The target is an Arc family DNA-binding protein from Acetobacteraceae.

Target sequence: MAREDSQFRIRLPAELKDALEEAAAASGSSFNAELTDRLSRSFWPRSETDPDRATEILDKKIRYLQQDYENAQFAIDAIIAAIPKIAAQDFVGAEIRSLLIGRLADLENEKKEIDKKLNLLDFRRSRGM

Starting minibinder sequence: SDEQDERLERLGETDDEEERRELIAAFLESDDEIYVIAAIAALFDDPEERRRLLELVAEREAQ

The two are predicted to dock like this:
Amino acid sequence: MAREDSQFRIRLPAELKDALEEAAAASGSSFNAELTDRLSRSFWPRSETDPDRATEILDKKIRYLQQDYENAQFAIDAIIAAIPKIAAQDFVGAEIRSLLIGRLADLENEKKEIDKKLNLLDFRRSRGM
Amino acid sequence: SDEQDERLERLGETDDEEERRELIAAFLESDDEIYVIAAIAALFDDPEERRRLLELVAEREAQ
Repeated sequence: MAREDSQFRIRLPAELKDALEEAAAASGSSFNAELTDRLSRSFWPRSETDPDRATEILDKKIRYLQQDYENAQFAIDAIIAAIPKIAAQDFVGAEIRSLLIGRLADLENEKKEIDKKLNLLDFRRSRGM
Repeated sequence: SDEQDERLERLGETDDEEERRELIAAFLESDDEIYVIAAIAALFDDPEERRRLLELVAEREAQ
């Protein structure tokens, strides 16, 4: 299902990007899910009391968060594979490895935050919310 | 090499996540540390950290 969606890059004014990030965080959704939902409502307005629409929105949010998790895992695996290839006998090599280790920690934290959001959305879905 | 430099440029331009992942995976198999580090720089969201990585690579190559 997610593999059928188009992928492309767009530029957003910083203020708009920040607003979307804040809205996504508040609703427990990914940036893509929040953007897609708002764009869809603009073109195809629907009643939010429609149970089928509410389920569709939750399923889409979950799908995009799962994709974010997969992307973070790919980056973690790539960095782990790269660290042994960095010569570390000097200050420059040690600094490079230090940056990679720091990024690994950030990515692991990102995965934990995504897991928290997924658990909340799965709980809401099971309650029909 | 000219081929690897073209692939680096493509990595920076691509909108296709599958192509991006394939390019990163290919560079990680390189024996040349420069291409390995360039590939992982693409995995840093913070432009300042990405720039710092590339600066460190340039310092090593100047030795």

Every structure and outcome here is a computer prediction, and none has been measured in an experiment.

## Variant 1: a loop and helix 2

The binder receives Thr14→Glu and Leu28→Tyr. Its loop residue Thr14 only grazes the target's Arg9, while Leu28, in helix 2, rests against the target's Ala78 and Ala82 and makes a backbone hydrogen bond to Lys85.

Predicted binding is essentially unchanged, so the starting sequence remains the working design. Glu14 finds no lasting partner. Tyr28 keeps the backbone bond and trades Ala82 for Ala81, apparently exchanging one small nonpolar surface for another.

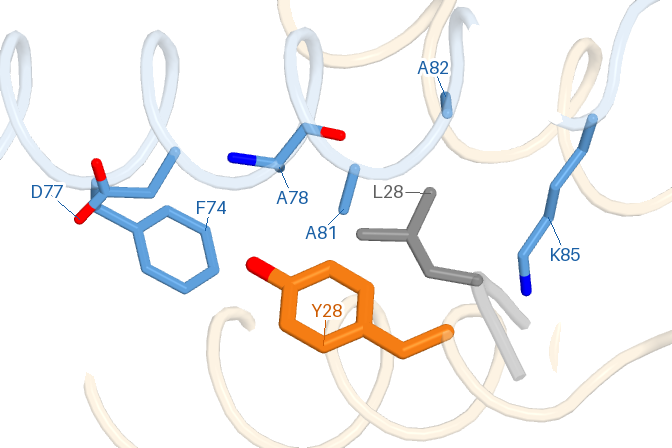
Leu28→Tyr near Ala78, Ala81, Ala82 and Lys85, with the old side chain gray, the new one orange and target residues blue. The close-ups each come from a single predicted structure, whose polar contacts are dashed; the text counts only contacts that most of the models share.

## Variant 2: a loop and helix 3

The edits are Asp15→Glu, Ile40→Phe and Leu43→Ile. Loop residue Asp15 touches the target's Phe8. In helix 3, Ile40 meets the target's Ala82 and Leu100, and Leu43 contacts Ala75 while its backbone hydrogen-bonds to Arg103.

This variant ranks far worse and is dropped. Its placement on the target is too uncertain to read contacts from. A bulky ring at 40 or altered branching at 43 could spoil a close fit, but the edits cannot be separated.

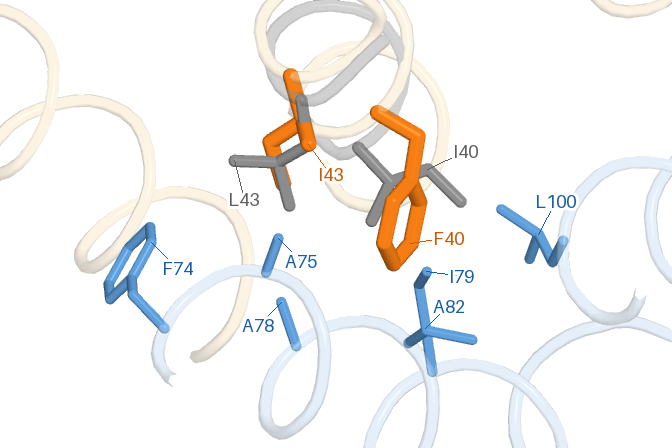
Ile40→Phe and Leu43→Ile beside the target's Ala75, Ala78, Ile79, Ala82 and Leu100.

## Variant 3: along helix 3

Ile37→Met accompanies Leu43→Trp. Ile37 lies against the target's Ile86 and Ile96, and Leu43 against Ala75.

Predicted affinity decreases, and neither edit is kept. Met37 holds Ile86 and swaps Ile96 for Leu100, while Trp43 keeps leucine's contacts and adds Phe74. The contacts do not explain the decline, though they show that reaching more of the target is no guarantee of improvement.

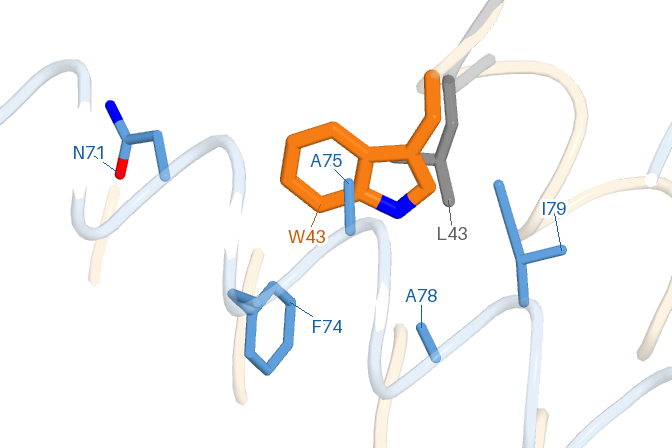
Leu43→Trp with the target's Phe74, Ala75, Ala78 and Ile79.

## Variant 4: helices 2 and 3

This variant combines Glu17→Pro, Arg21→Leu and Leu43→Ser. Glu17 touches the target's Gln7 and bonds to it through the backbone. Arg21 hydrogen-bonds to the target's Asn71 and leans on Phe74, and Leu43 covers Ala75.

It is predicted to bind much worse, has no reliable bound arrangement, and is discarded. Each edit has a plausible cost: proline can disturb a helix, leucine's side chain cannot hydrogen-bond, and serine offers little nonpolar surface.

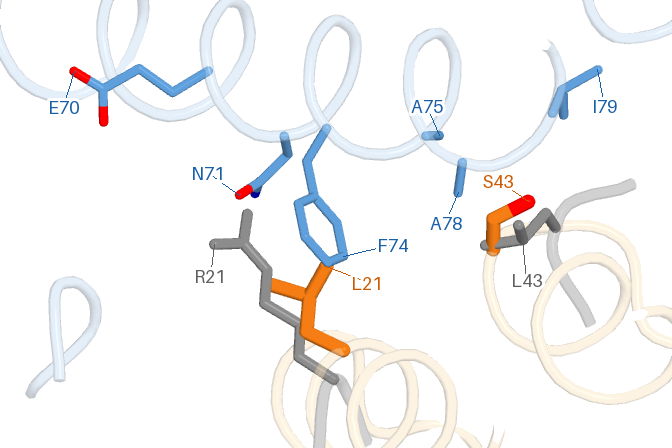
Leu43→Ser and Arg21→Leu near the target's Asn71, Phe74, Ala75 and Ile79.

## Variant 5: position 18

Glu18→Trp changes a helix 2 residue that has no persistent contact with the target.

The ranking hardly moves, and the working design keeps glutamate. Tryptophan finds no stable partner either, so its large ring probably has nothing to bury itself against.

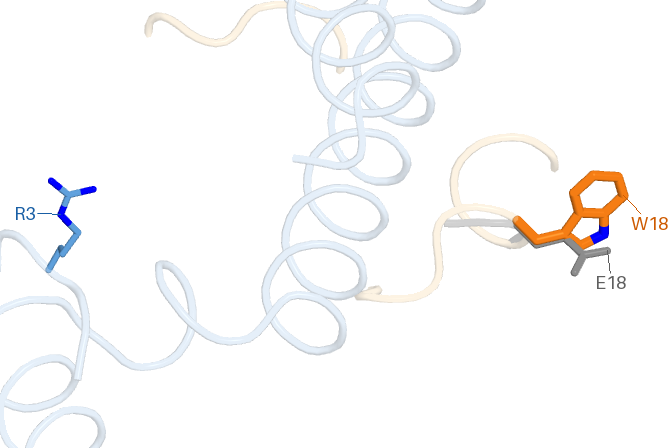
Glu18→Trp shown with the target's Arg3.

## Variant 6: helices 2 and 4

Glu18→Lys, Arg21→Thr and Leu56→Ser come together. Glu18 is outside the interface, Arg21 engages the target's Asn71 and Phe74, and Leu56, in helix 4, nestles against the target's Val92, Glu95 and Ile96.

Predicted binding is sharply reduced, and the edits are set aside. The binder cannot be placed with confidence. Putting a small polar serine against a largely hydrophobic patch is a likely cost, although shortening residue 21 may also contribute.

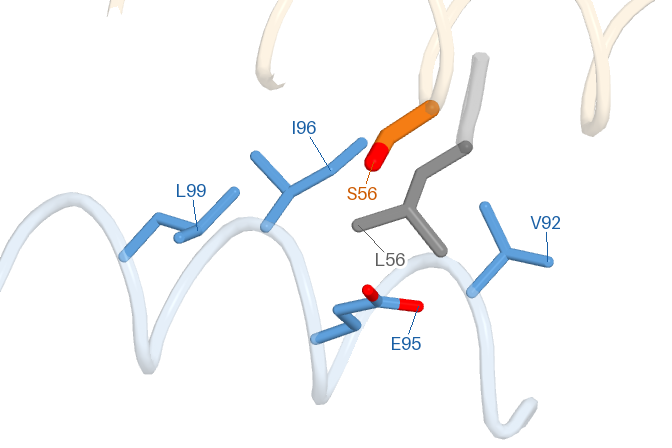
Leu56→Ser facing the target's Val92, Glu95, Ile96 and Leu99.

## Variant 7: the loop after helix 3

The single edit is Asp45→Pro. Asp45 forms a salt bridge with the target's Arg103 but also sits near its negatively charged Glu110.

Predicted affinity increases, and Pro45 enters the working design. Proline rests against Arg103 without the salt bridge or the clash of charges with Glu110, and the binder's Glu49 no longer lies close to the target's Asp106. Reduced repulsion and a stiffer loop may together outweigh the lost ion pair.

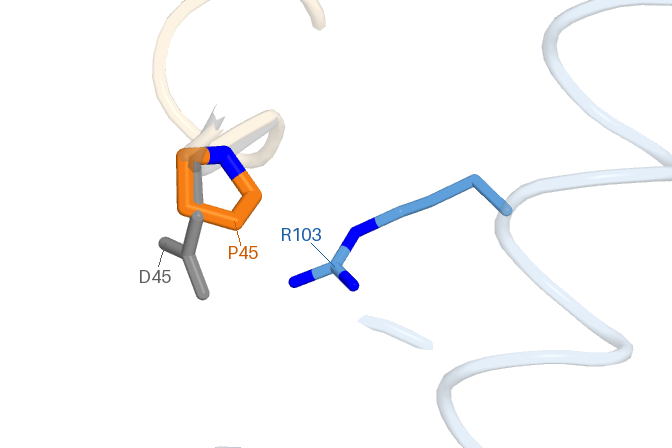
Asp45→Pro next to the target's Arg103.

## Variant 8: position 52

Arg52→Trp alters helix 4. In the working design, Arg52 makes a salt bridge with the target's Glu95 and lies along Leu99.

The variant ranks much worse, so arginine stays. Tryptophan retains Leu99 but cannot pair with Glu95. Elsewhere, the binder's Ile40 loses Ala78 and Ile79 while gaining Leu100, which suggests a shifted fit. Arginine probably suits this spot because it offers both a nonpolar stem and a positive tip.

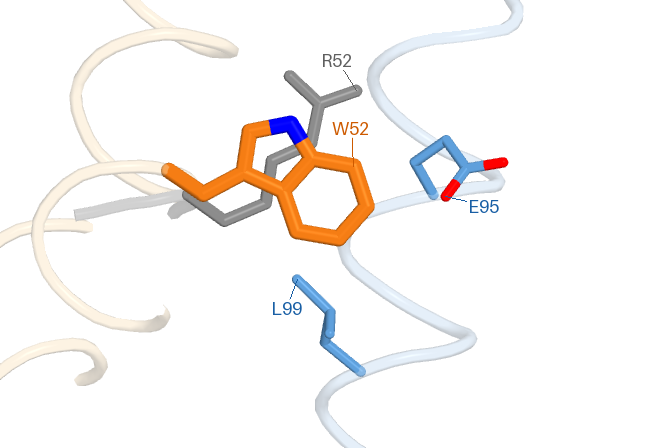
Arg52→Trp beside the target's Glu95 and Leu99.

## Variant 9: positions 28 and 59

Leu28→Ile is paired with Glu59→Arg. Leu28 contacts the target's Ala78, Ala82 and Lys85, while Glu59, in helix 4, just brushes Val92.

Predicted binding holds steady, and the working design is left alone. Ile28 moves from Ala78 to Ala81 and keeps its other partners. Arg59 is as marginal as the glutamate was, which may be why reversing the charge does so little.

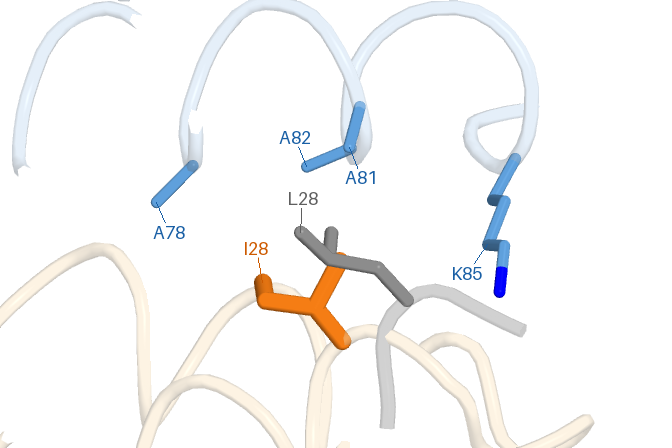
Leu28→Ile by the target's Ala78, Ala81, Ala82 and Lys85.

## Variant 10: along helix 2

The edits are Arg21→Lys and Leu28→Val. Arg21 reaches the target's Asn71 and Phe74, and Leu28 covers Ala78 and Ala82, with its backbone bonded to Lys85.

This pair is predicted to bind better, and both edits join the working design. Lys21 preserves arginine's interactions and also lies against Asn71. Val28 spans Ala78, Ala81 and Ala82, the backbone bond to Lys85 passes to the binder's Glu29, and its Ala25 now meets Phe74. Smaller side chains may let helix 2 settle closer, though the credit belongs to the pair.

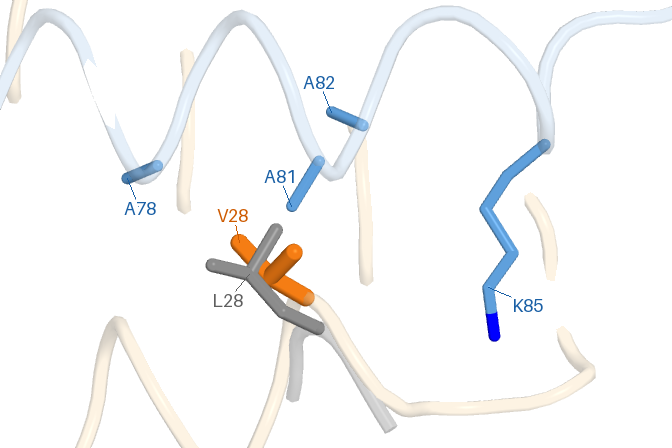
Leu28→Val against the target's Ala78, Ala81, Ala82 and Lys85.

## Variant 11: position 44

Phe44→Trp enlarges a loop residue that sits among the target's Leu99, Leu100 and Arg103.

Predicted binding is reduced, and phenylalanine is retained. Tryptophan reaches the same partners, but the binder's Leu43 loses its backbone bond to Arg103, Arg52 leaves Leu99, and Val28 leaves Ala81. Despite new contacts for Ile40 and Leu43, the larger ring seems to nudge its neighbors out of place.

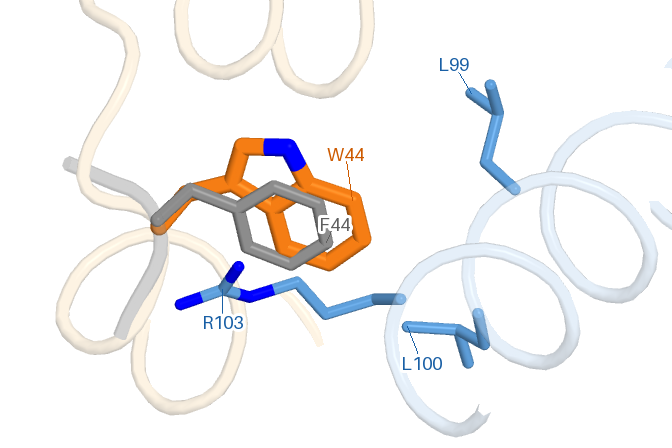
Phe44→Trp among the target's Leu99, Leu100 and Arg103, with the old binder overlaid on the new pose.

## Variant 12: positions 28 and 60

Val28→Leu comes with Arg60→Lys. Val28 covers the target's Ala78, Ala81 and Ala82. Arg60, in helix 4, hydrogen-bonds to the backbone of the target's Ala87, forms a salt bridge with Asp90 and touches Val92.

The variant ranks about level and is not adopted. Lys60 keeps both polar interactions but loses Val92. Leu28 gives up Ala81 and takes the Lys85 bond back from Glu29, while the binder's Ala25 leaves Phe74. Either both edits matter little here, or their effects cancel.

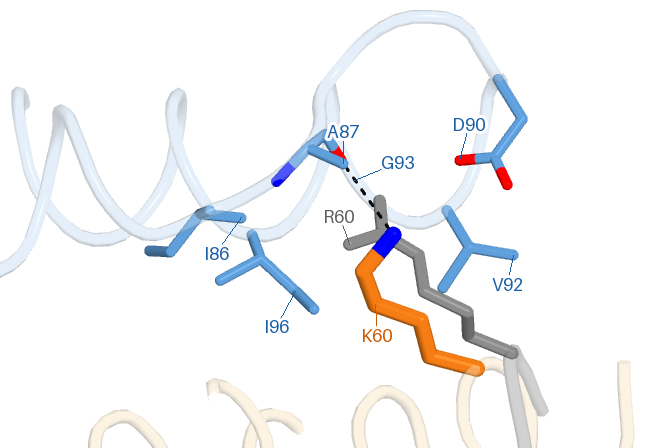
Arg60→Lys near the target's Ala87, Asp90 and Val92, with the old binder overlaid on the new pose.

## Variant 13: helix 2 and the loops

This variant carries Lys21→Asn, Ser30→Asp and Pro45→Asp. Lys21 engages the target's Asn71 and Phe74, the backbone of Ser30 bonds to Lys85, and Pro45 touches Arg103.

Predicted affinity is about the same, so nothing is carried forward. Asn21 keeps only Phe74, Asp30 preserves the backbone bond, and Asp45 restores both the salt bridge and the repulsion from Glu110. The contacts leave it unclear why undoing the proline costs nothing overall, but the Asn71 hydrogen bond looks dispensable in this combination.

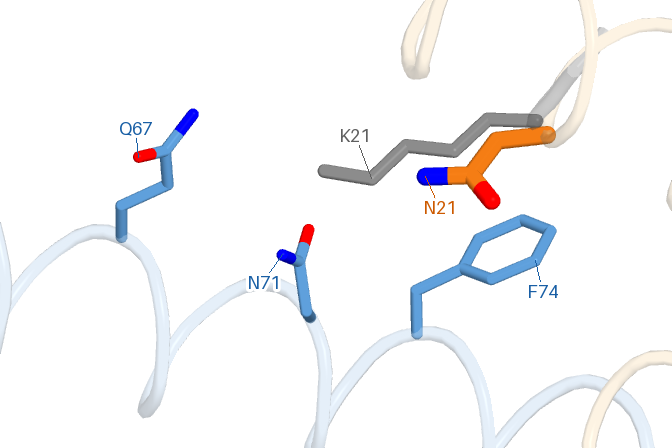
Lys21→Asn alongside the target's Gln67, Asn71 and Phe74.

## Variant 14: helices 3 and 4

Ile37→Gly, Glu55→Asp and Arg60→Lys are made together. Ile37 now touches only the target's Ile86, Glu55 has no regular partner, and Arg60 engages Ala87, Asp90 and Val92.

Predicted binding is improved, and all three edits enter the working design. Gly37 scarcely reaches Ile86, and Asp55 stays out of contact. Lys60 keeps arginine's interactions and also nestles against Ala87 and Gly93, while the binder's Leu43 gains Ile79. The improvement comes even though Glu49 again approaches the target's Asp106. Removing bulk at 37 may allow a closer fit, but no edit is tested alone.

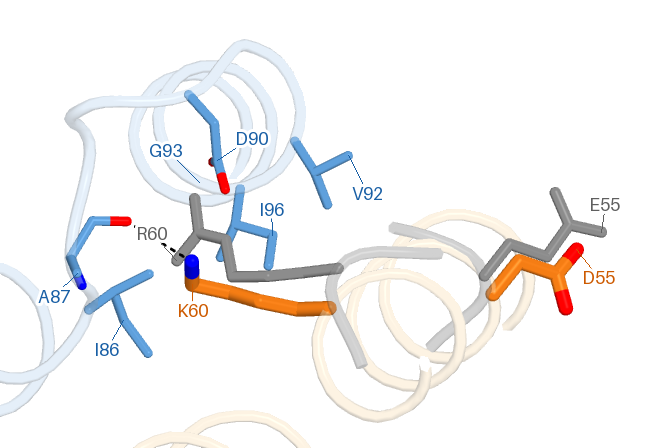
Arg60→Lys and Glu55→Asp with the target's Ala87, Asp90, Val92 and Gly93, the old binder overlaid on the new pose.

## Variant 15: in and after helix 2

The edits are Glu18→Phe, Ile24→Val and Ser30→Leu. Glu18 stays clear of the target, Ile24 leans on the target's Phe74, and Ser30 bonds to Lys85 through its backbone.

The combination ranks worse and is dropped. Each edited position keeps its former role, but the binder's Lys21 no longer lies against Asn71, Val28 loses Ala82, and Glu33 loses a hydrogen bond to the Ala87 backbone. These losses hint at looser seating, though Val36 gains Ile86.

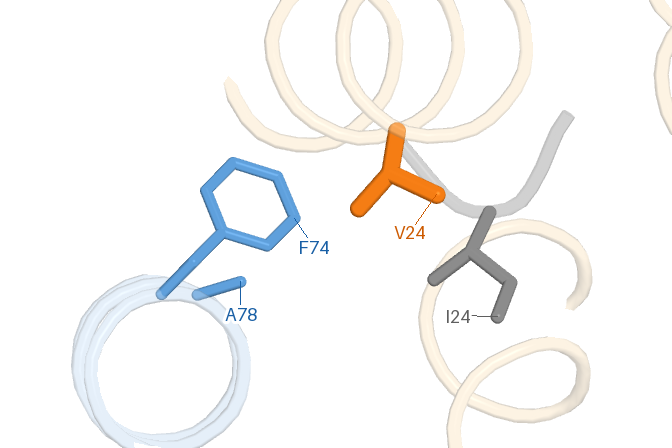
Ile24→Val near the target's Phe74 and Ala78.

## Variant 16: position 28

Val28→Leu is made on its own. Val28 currently sits against the target's Ala81 and Ala82, with a backbone bond to Lys85.

Predicted affinity falls steeply, so valine stays. Leucine keeps that bond but contacts Ala78 in place of Ala81 and Ala82. The binder's Ala25 loses Phe74, and Glu29 and Glu33 lose their bonds to Lys85 and Ala87. Since leucine was tolerated in variant 12, the fit reached in variant 14 may leave less room for it.

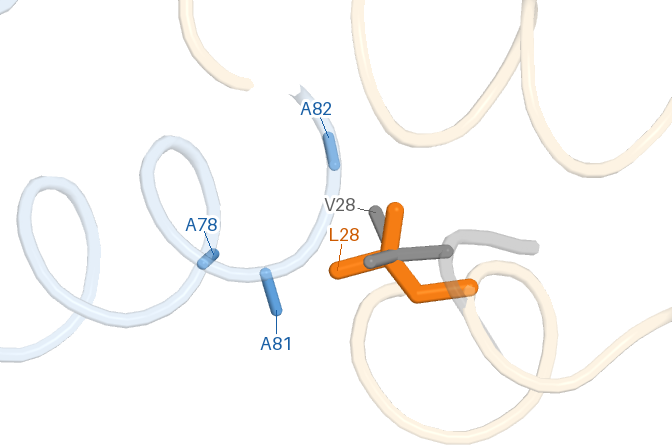
Val28→Leu facing the target's Ala78, Ala81 and Ala82.

## Variant 17: positions 24 and 44

Ile24→Val is combined with Phe44→Arg. Ile24 contacts the target's Phe74, and Phe44 lies among Leu99, Leu100 and Arg103.

The variant is predicted to bind far worse, lacks a dependable bound position, and is not kept. Arginine would put a positive charge between leucines and beside another arginine, making it the likelier cause. Val24 also appeared in lower-ranking variant 15, however, and may share the cost.

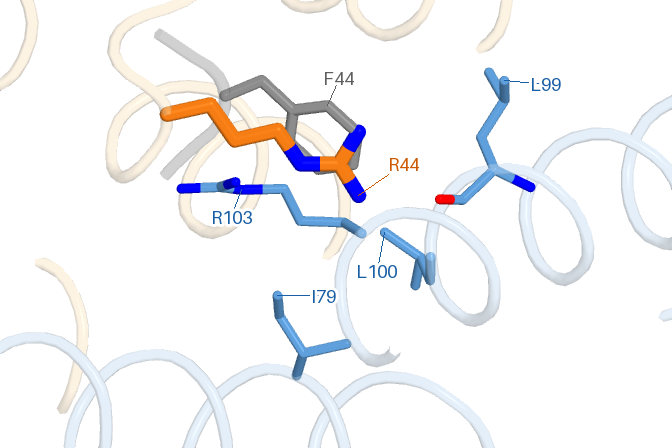
Phe44→Arg near the target's Ile79, Leu99, Leu100 and Arg103, with the variant overlaid on the earlier design's pose.

## What the target asks for

The best design overall is variant 14, which carries Arg21→Lys, Leu28→Val, Ile37→Gly, Asp45→Pro, Glu55→Asp and Arg60→Lys. It ranks far better than the start, and its interface is predicted with confidence.

Final sequence: SDEQDERLERLGETDDEEERKELIAAFVESDDEIYVGAAIAALFPDPEERRRLLDLVAEKEAQ

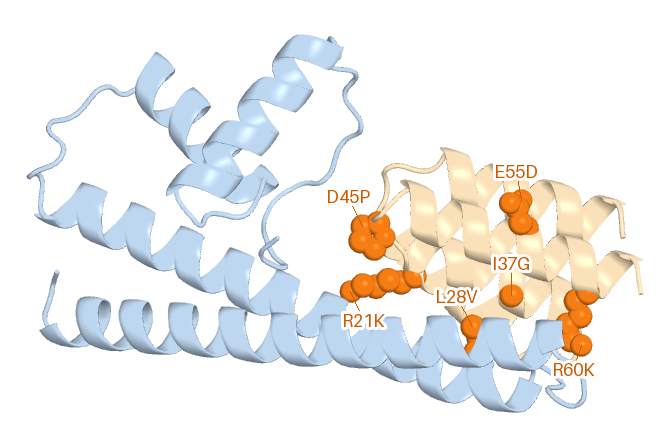
The final complex, with the target pale blue, the binder pale orange and side chains that differ from the start as orange spheres.

The predictions favor a close-fitting hydrophobic center. The binder's Ile40 and Leu43 cover the target helix from Ala75 to Ala82, Phe44 meets Leu99, Leu100 and Arg103, and Leu53 and Leu56 line the stretch from Val92 to Leu99. In helix 2, Ile24 and Ala25 meet Phe74, and compact valine at 28 suits Ala81 and Ala82 in the final fit.

At the edges, the predictions favor long, positive binder side chains: Arg52 for the target's Glu95, and lysine or arginine at 60 for Asp90 and the Ala87 backbone. Backbone bonds from binder residues 28 to 30 hold Lys85. Proline at 45 helps on its own, while the value of Lys21 and Gly37 is seen only alongside other edits.

The clearest things to avoid are tryptophan at 44 or 52 and, in the final design, leucine at 28. Variants that enlarge 40 or 43, or put polar side chains at 43, 44 or 56, are also predicted to bind worse, though each carries other edits too. Changes at the binder's peripheral positions 14, 18 and 59 show no predicted benefit.